Design review of a nanobody against the Leptospira bacteriophage CI repressor

Target, the bacteriophage CI repressor protein from Leptospira (possibly a single domain of it): MEHDNTEIISEEIAERFTYALEYLKKNFGETQNSIASRMKIASSNLSRIANRKIPLTWPMAITFEYVTDVSAEWVFYGKADMFVDKKRGGNFTDDEIRFFTKIKKNAELFKIVKALSMTKSDKYELILNLVLNLNK

Starting nanobody (VHH): QVQLVESGGGLVQSGDSLRLSCTASGRLSSNSAMGWYRQAPGKRRELVADILSNGKANYADSVKGRFTISRDNTKDTVYLQMNSLKPEDTAVYYCNAPQPKGRDFYWGKGTQVTVSS

The predicted pose of the binder on its target:
């Protein structure tokens, strides 16, 4: 039987994401369906991330943070607070917000970012160098 | 209104153990998580560990294998067993629990843990 998952999905990110979903449901009554609706994505995307069928991308984690206050930095790196400090109005700089808006509004850029999120991280330096050479 | 009261902090030497406890003075929801956070001077507050009502726990990487969070649901009490303490663990340790609405939290006043080399 050939079922090969050649894409690398971080178990640590998936575990923190799944923990956050359970926390939100048990403690704040937030369901995956309600979260997905506010993120403007299909609810199957959240369940597929939680079931390790697709990776959590950084832009998705940022959107999840905006909707739930669960820190994208914590989900990805396991550092800082699990929840953002509401007094700061979120953890994103103006530049980061502009960047995410640009990705959201450009379907081809979104496809590229999505493909990169599914690429093994040991390839990232090679890919970065290629892109930087194109910009010369 | 719920008040969280931490205890068990102190001055210890590197390699020592401490056990922190935190008790809610009011009623927490039966589904309430409880958590431990810490803040060193000049640093942002960071999650140390938290635990769901069903006992599932989450730990910061820096404390995995050394610290253990546990709870007694009958007393609305959470514990943090801290083993193999390092000077880097020096901080004020805060207990928290989620409030029922608004994604807000009850916070304790904290207990100081100081680990000398």
């Amino acid at each position: 039987m050939e079922h090969d998952n050649t894409e690398i999905i971080s178990e640590e990110i998936a575990e923190r994401f799944t923990y956050a979903l359970e926390y939100l449901k048990k403690n704040f009554g937030e369901t995956q369906n309600s979260i997905a609706s506010r993120m403007k994505i299909a609810s199957s995307n959240l369940s597929r991330i939680a079931n390790r069928k697709i990776p959590l991308t950084w832009p998705m984690a940022i959107t999840f943070e905006y909707v739930t206050d669960v820190s994208a930095e914590w989900v990805f790196y396991g550092k800082a607070d699990m929840f953002v400090d509401k007094k700061r109005g979120g953890n994103f700089t103006d530049d980061e917000i502009r960047f995410f808006t640009k990705i959201k509004k450009n379907a081809e850029l979104f496809k590229i970012v999505k493909a990169l999120s599914m690429t093994k991280s040991d390839k990232y330096e090679l890919i970065l160098n290629l892109v930087l050479n194109l910009n010369k | 209104q719920v008040q969280l009261v931490e205890s068990g902090g102190g001055l210890v030497q590197s390699g020592d153990s401490l056990r922190l406890s935190c008790t809610a003075s009011g009623r927490l929801s039966s589904n309430s998580a409880m958590g431990w956070y810490r803040q060193a001077p000049g640093k942002r507050r960071e999650l140390v560990a938290d635990i769901l009502s069903n006992g599932k726990a989450n730990y910061a990487d820096s404390v995995k294998g050394r610290f253990t969070i546990s709870r007694d649901n009958t007393k609305d009490t959470v514990y943090l067993q801290m083993n193999s303490l390092k000077p880097e663990d020096t901080a004020v340790y805060y207990c928290n629990a989620p409030q029922p609405k608004g994604r807000d939290f009850y916070w304790g006043k904290g207990t100081q843990v100081t680990v000398s080399s």

Residues are numbered sequentially along each chain, without an antibody numbering scheme. All structures and outcomes here are computed, and none has been checked by experiment.

The site includes a helical stretch of the target from Glu15 to Phe28. The nanobody's CDR2 lies against Tyr19, Glu22 and Tyr23 of that stretch, and its CDR1 meets Tyr23 and Asn27. CDR3 covers the target's Phe28 and Phe83 and reaches Glu30, Thr68 and Asp69, while the framework rests against the target's Trp74 and the loop carrying Ala80 and Asp81. Each variant makes one substitution in the best design so far and is compared with that design.

S32G, in CDR1, scores far below the starting design. The binder's Ser32 only grazes the target's Asn27, yet with glycine there the complex cannot be modelled with confidence. So slight a contact does not explain the loss. Glycine allows more backbone freedom, and it may loosen a loop whose next residue, Ala33, sits against the target's Tyr23 and Asn27.

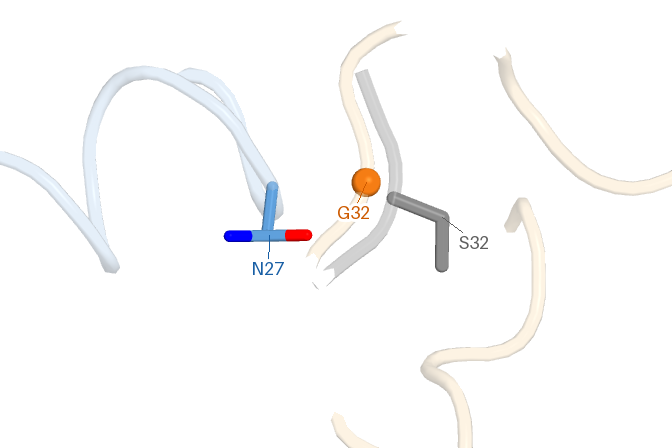
S32G beside the target's Asn27, with the old side chain in gray, the new one in orange and target residues in blue. Here and below, any dashes link polar atoms that lie close in one sampled model; the text goes by what most predictions agree on, which may be fewer bonds.

L52I, in CDR2, is predicted to diminish binding sharply. The binder's Leu52 nestles against the target's Tyr19, Glu22 and Tyr23, whereas the isoleucine variant finds no reliable placement. The two side chains match in size and hydrophobicity, but isoleucine branches next to the backbone, which suggests that shape matters at this spot.

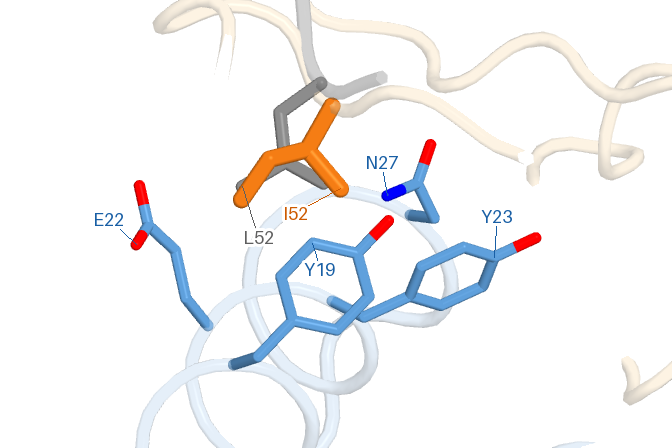
L52I with the target's Tyr19, Glu22, Tyr23 and Asn27.

With K56A, also in CDR2, predicted affinity falls. The binder's Lys56 lies along the target's Tyr19 and forms a salt bridge with Glu22. Alanine still touches the tyrosine but has no charge to offer the glutamate, a likely reason for the drop. The framework also shifts, gaining some contacts and losing others, including the salt bridge from its Arg45 to the target's Asp81.

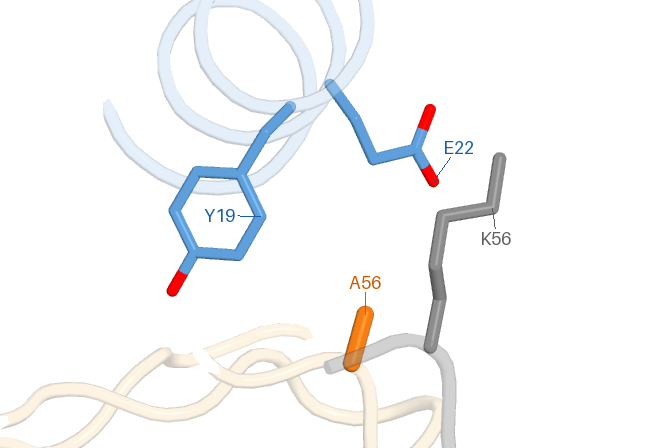
K56A with the target's Tyr19 and Glu22.

L52S scores below the starting design. Serine only brushes the target's Tyr19 and gives up leucine's contacts with Glu22 and Tyr23. Neighboring hydrogen bonds go too, from the binder's Asp50 backbone to Tyr19 and from its Asn54 to Glu22. A small polar side chain probably leaves this largely aromatic surface poorly covered.

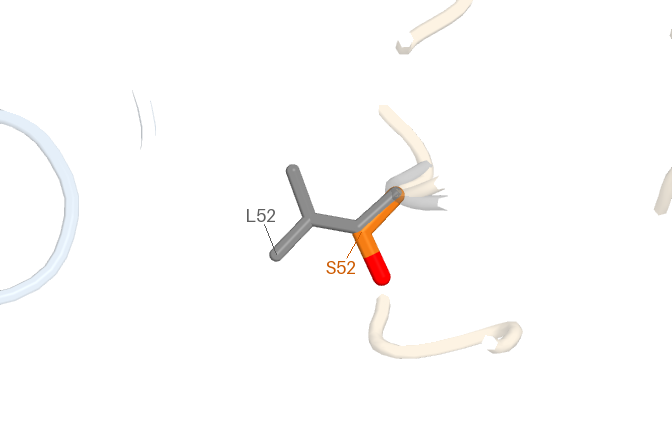
L52S, with the old binder laid onto the new pose and no target residue near enough to be drawn.

K56R is predicted to boost binding, and it becomes the best design so far. Arginine keeps lysine's contact with the target's Tyr19 and its salt bridge to Glu22, and adds a salt bridge to Glu15 and a hydrogen bond to Thr18. Its broad guanidinium group can donate hydrogen bonds in several directions, which plausibly lets it serve acidic residues on different turns of the helix. Alanine, lysine and arginine thus rank in order of how fully they engage these glutamates.

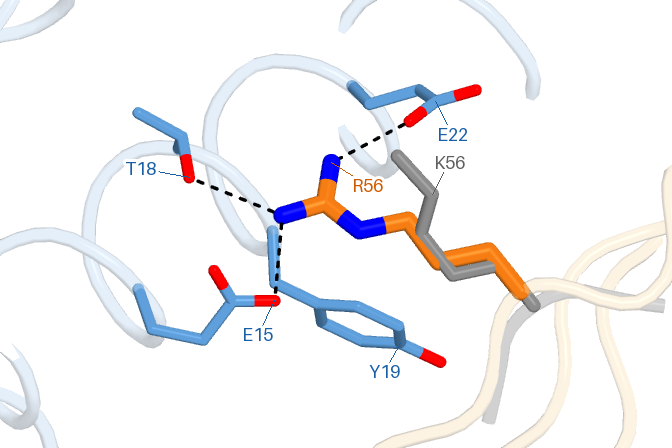
K56R with the target's Glu15, Thr18, Tyr19 and Glu22.

R103Y, in CDR3, scores below the K56R design. The binder's Arg103 lies against the target's Phe28, Thr68 and Asp69, forms salt bridges with Glu30 and Asp69, and hydrogen-bonds to the backbone of Val67 and Thr68, although it sits near the like-charged Arg38. Tyrosine packs against the target's Leu24, Phe28, Glu30 and Thr68 and hydrogen-bonds to Glu30 and Arg38. These contacts apparently cannot replace the salt bridges and backbone bonds, even with the repulsion removed. The framework contacts around the target's Ala80 and Asp81 also rearrange.

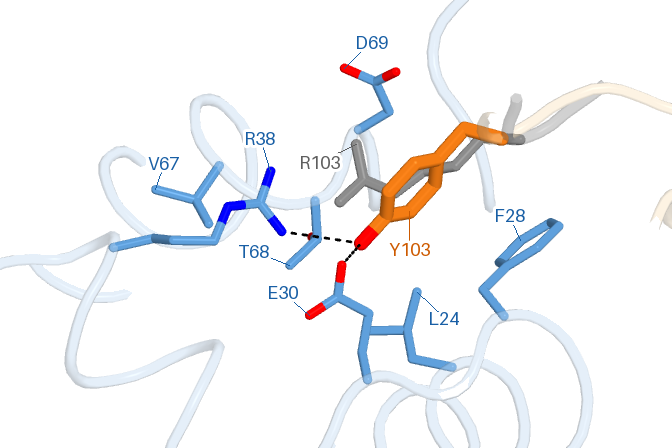
R103Y with the target's Leu24, Phe28, Glu30, Arg38, Val67, Thr68 and Asp69.

Predicted affinity falls with L52F. Phenylalanine covers the same target residues as leucine and extends to Lys26, and the framework picks up contacts with the target's Asp81 and Met82. However, CDR2 loses hydrogen bonds from the Asp50 backbone, Asn54 and Arg56 to the target's Tyr19, Glu22 and Thr18, respectively. The ring may be bulky enough to push its neighbors out of position.

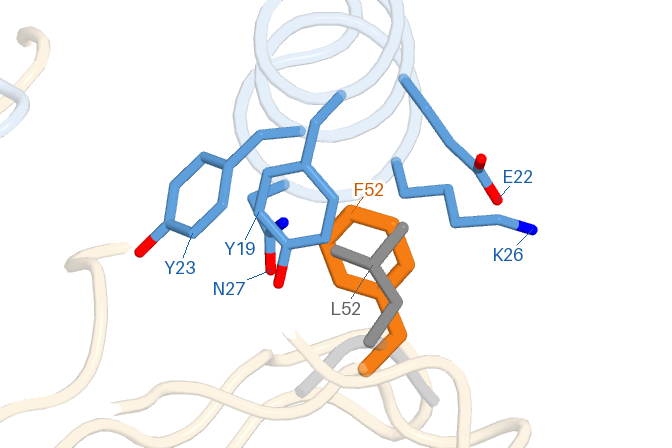
L52F with the target's Tyr19, Glu22, Tyr23, Lys26 and Asn27.

P98L, in CDR3, scores far below the best design so far. The binder's Pro98 sits against the target's Tyr23, Asn27 and Phe28, and with leucine no dependable model of the complex emerges. Proline offers a compact nonpolar surface and also restrains the backbone. Leucine could be too large or could leave the loop too flexible, and this variant cannot separate the two effects.

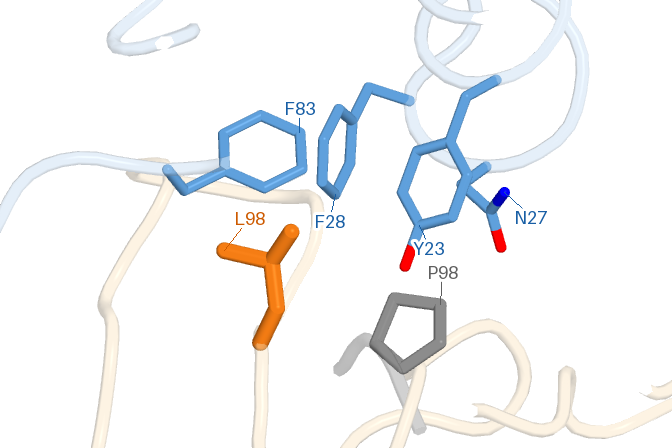
P98L with the target's Tyr23, Asn27, Phe28 and Phe83.

A57T, in CDR2, scores above the best design so far and is carried forward along with K56R. Alanine and threonine alike make only glancing contact with the target's Tyr19, so the contacts do not account for the gain. Threonine favors an extended backbone and might steady this part of the nanobody.

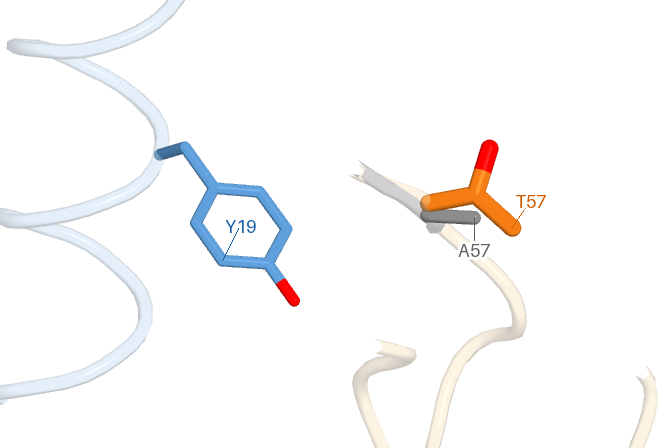
A57T beside the target's Tyr19.

F105L, in CDR3, is predicted to diminish binding greatly relative to K56R + A57T. The binder's Phe105 packs among the target's Tyr23, Phe28 and Phe83, whereas leucine retains only a faint touch on Tyr23. The framework's Glu46 and Leu47 also lose their hold on the target's Ala80. This aromatic cluster seems to need the reach and flat face of a ring, which a smaller aliphatic group cannot supply.

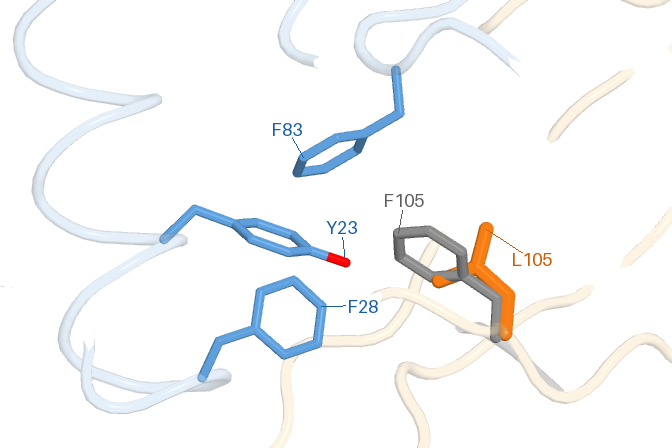
F105L with the target's Tyr23, Phe28 and Phe83.

With R103N, predicted affinity falls steeply. Asparagine keeps the contact with the target's Phe28 and a hydrogen bond to the Thr68 backbone, but it is short and neutral, and the salt bridges to Glu30 and Asp69 disappear. Both replacements for the binder's Arg103 give up the positive charge. Tyrosine presumably fares less badly because it still fills the space and reaches Glu30.

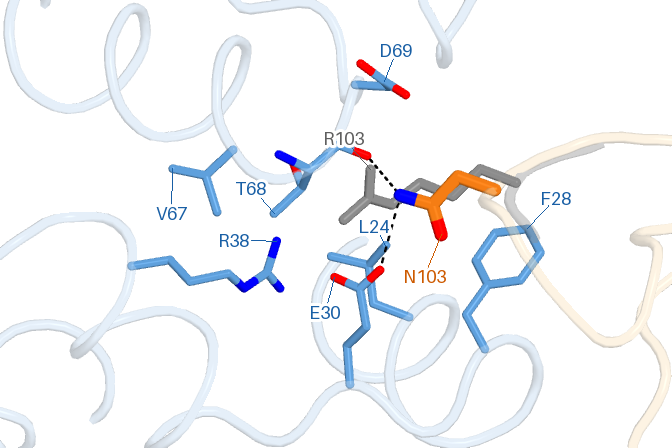
R103N with the target's Leu24, Phe28, Glu30, Arg38, Val67, Thr68 and Asp69.

L52W scores far below the best design so far. Tryptophan spreads over the target's Tyr19, Glu22, Tyr23 and Lys26 and adds a hydrogen bond to Tyr19. As with phenylalanine, the binder's Asp50 backbone and Asn54 lose their hydrogen bonds, and this time its Arg56 loses the salt bridge to the target's Glu15. Taken together, the variants at position 52 suggest that leucine fills the space without displacing its neighbors, while smaller, larger and differently branched side chains fit less well.

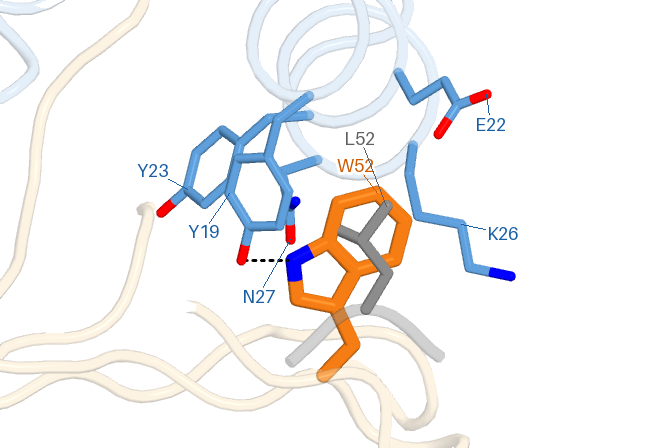
L52W with the target's Tyr19, Glu22, Tyr23, Lys26 and Asn27.

D50T, in CDR2, leaves predicted affinity about the same and is not carried forward. Threonine preserves aspartate's packing and hydrogen bonding with the target's Tyr19 and drops only a contact with Met82. The negative charge therefore looks dispensable, at least when another small polar group can partner the tyrosine.

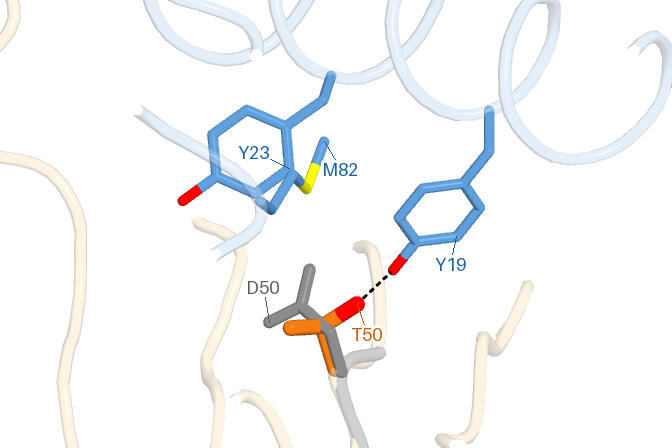
D50T with the target's Tyr19, Tyr23 and Met82.

N54S, in CDR2, scores about level with the best design so far, which keeps its asparagine. Either side chain hydrogen-bonds to the target's Glu22. Elsewhere, the binder's Arg44 and Arg45 lose their salt bridges to the target's Glu73 and Asp81, while its Leu47 gains contacts with Asp81 and its Asn58 with Trp74. The unchanged outcome suggests that this edge of the interface can trade one set of contacts for another.

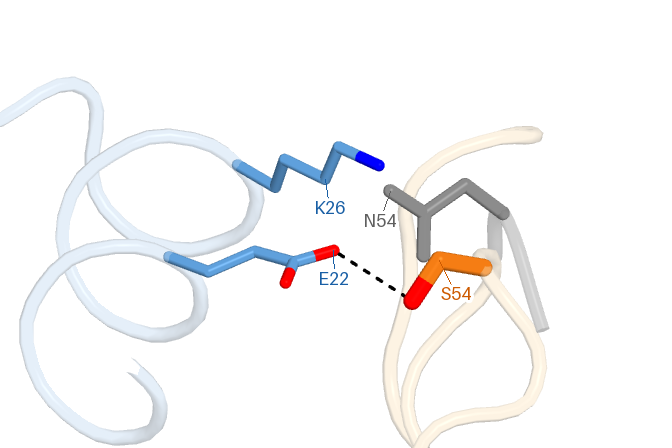
N54S with the target's Glu22 and Lys26.

With N58I, in CDR2, predicted affinity rises, and the substitution is kept. The binder's Asn58 packs only against the target's Tyr19, whereas isoleucine also reaches Glu15, Arg16 and Trp74. The backbone of the binder's Leu52 gains a hydrogen bond to Tyr19 as well. A nonpolar side chain probably suits this patch, which is formed by aromatic rings and, likely, the aliphatic stems of the charged residues.

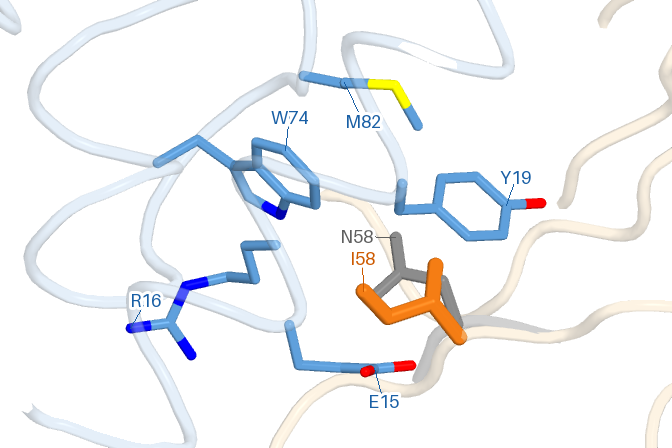
N58I with the target's Glu15, Arg16, Tyr19, Trp74 and Met82.

The best design overall is K56R + A57T + N58I, with all its changes side by side in CDR2. It scores far above the starting design, and its interface is modelled with confidence.

Final sequence: QVQLVESGGGLVQSGDSLRLSCTASGRLSSNSAMGWYRQAPGKRRELVADILSNGRTIYADSVKGRFTISRDNTKDTVYLQMNSLKPEDTAVYYCNAPQPKGRDFYWGKGTQVTVSS

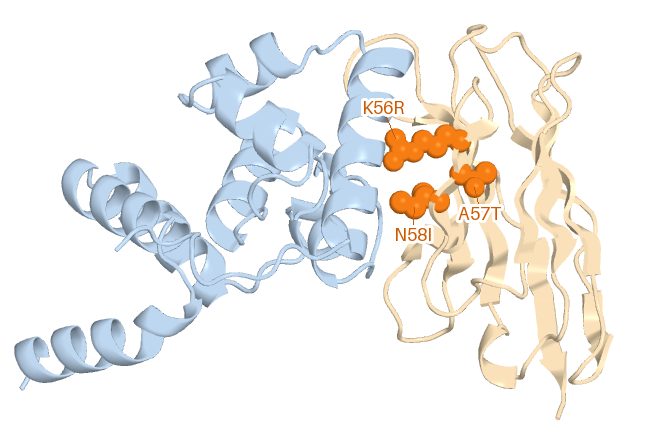
The whole final complex, with the target in pale blue, the binder in pale orange and the side chains that differ from the start as orange spheres.

The predictions favor a binder that covers the target's aromatic residues closely and brings positive charge to the acidic groups beside them. Around the target's Tyr19, they favor leucine at binder position 52, isoleucine at 58 reaching to Trp74, and arginine at 56 spanning Glu15 and Glu22. Threonine is preferred to alanine at 57 for reasons that remain unclear. Binder positions 50 and 54 each accept another small polar residue that keeps the hydrogen bonding to Tyr19 or Glu22.

Around the target's Tyr23, Phe28 and Phe83, the predictions favor proline at binder position 98 and phenylalanine at 105, with arginine at 103 to meet the target's Glu30 and Asp69. They argue against glycine at 32, leucine at 98 or 105, and neutral residues at 56 or 103. They also disfavor changing the size or branching of the binder's Leu52, even when a larger side chain touches more of the target.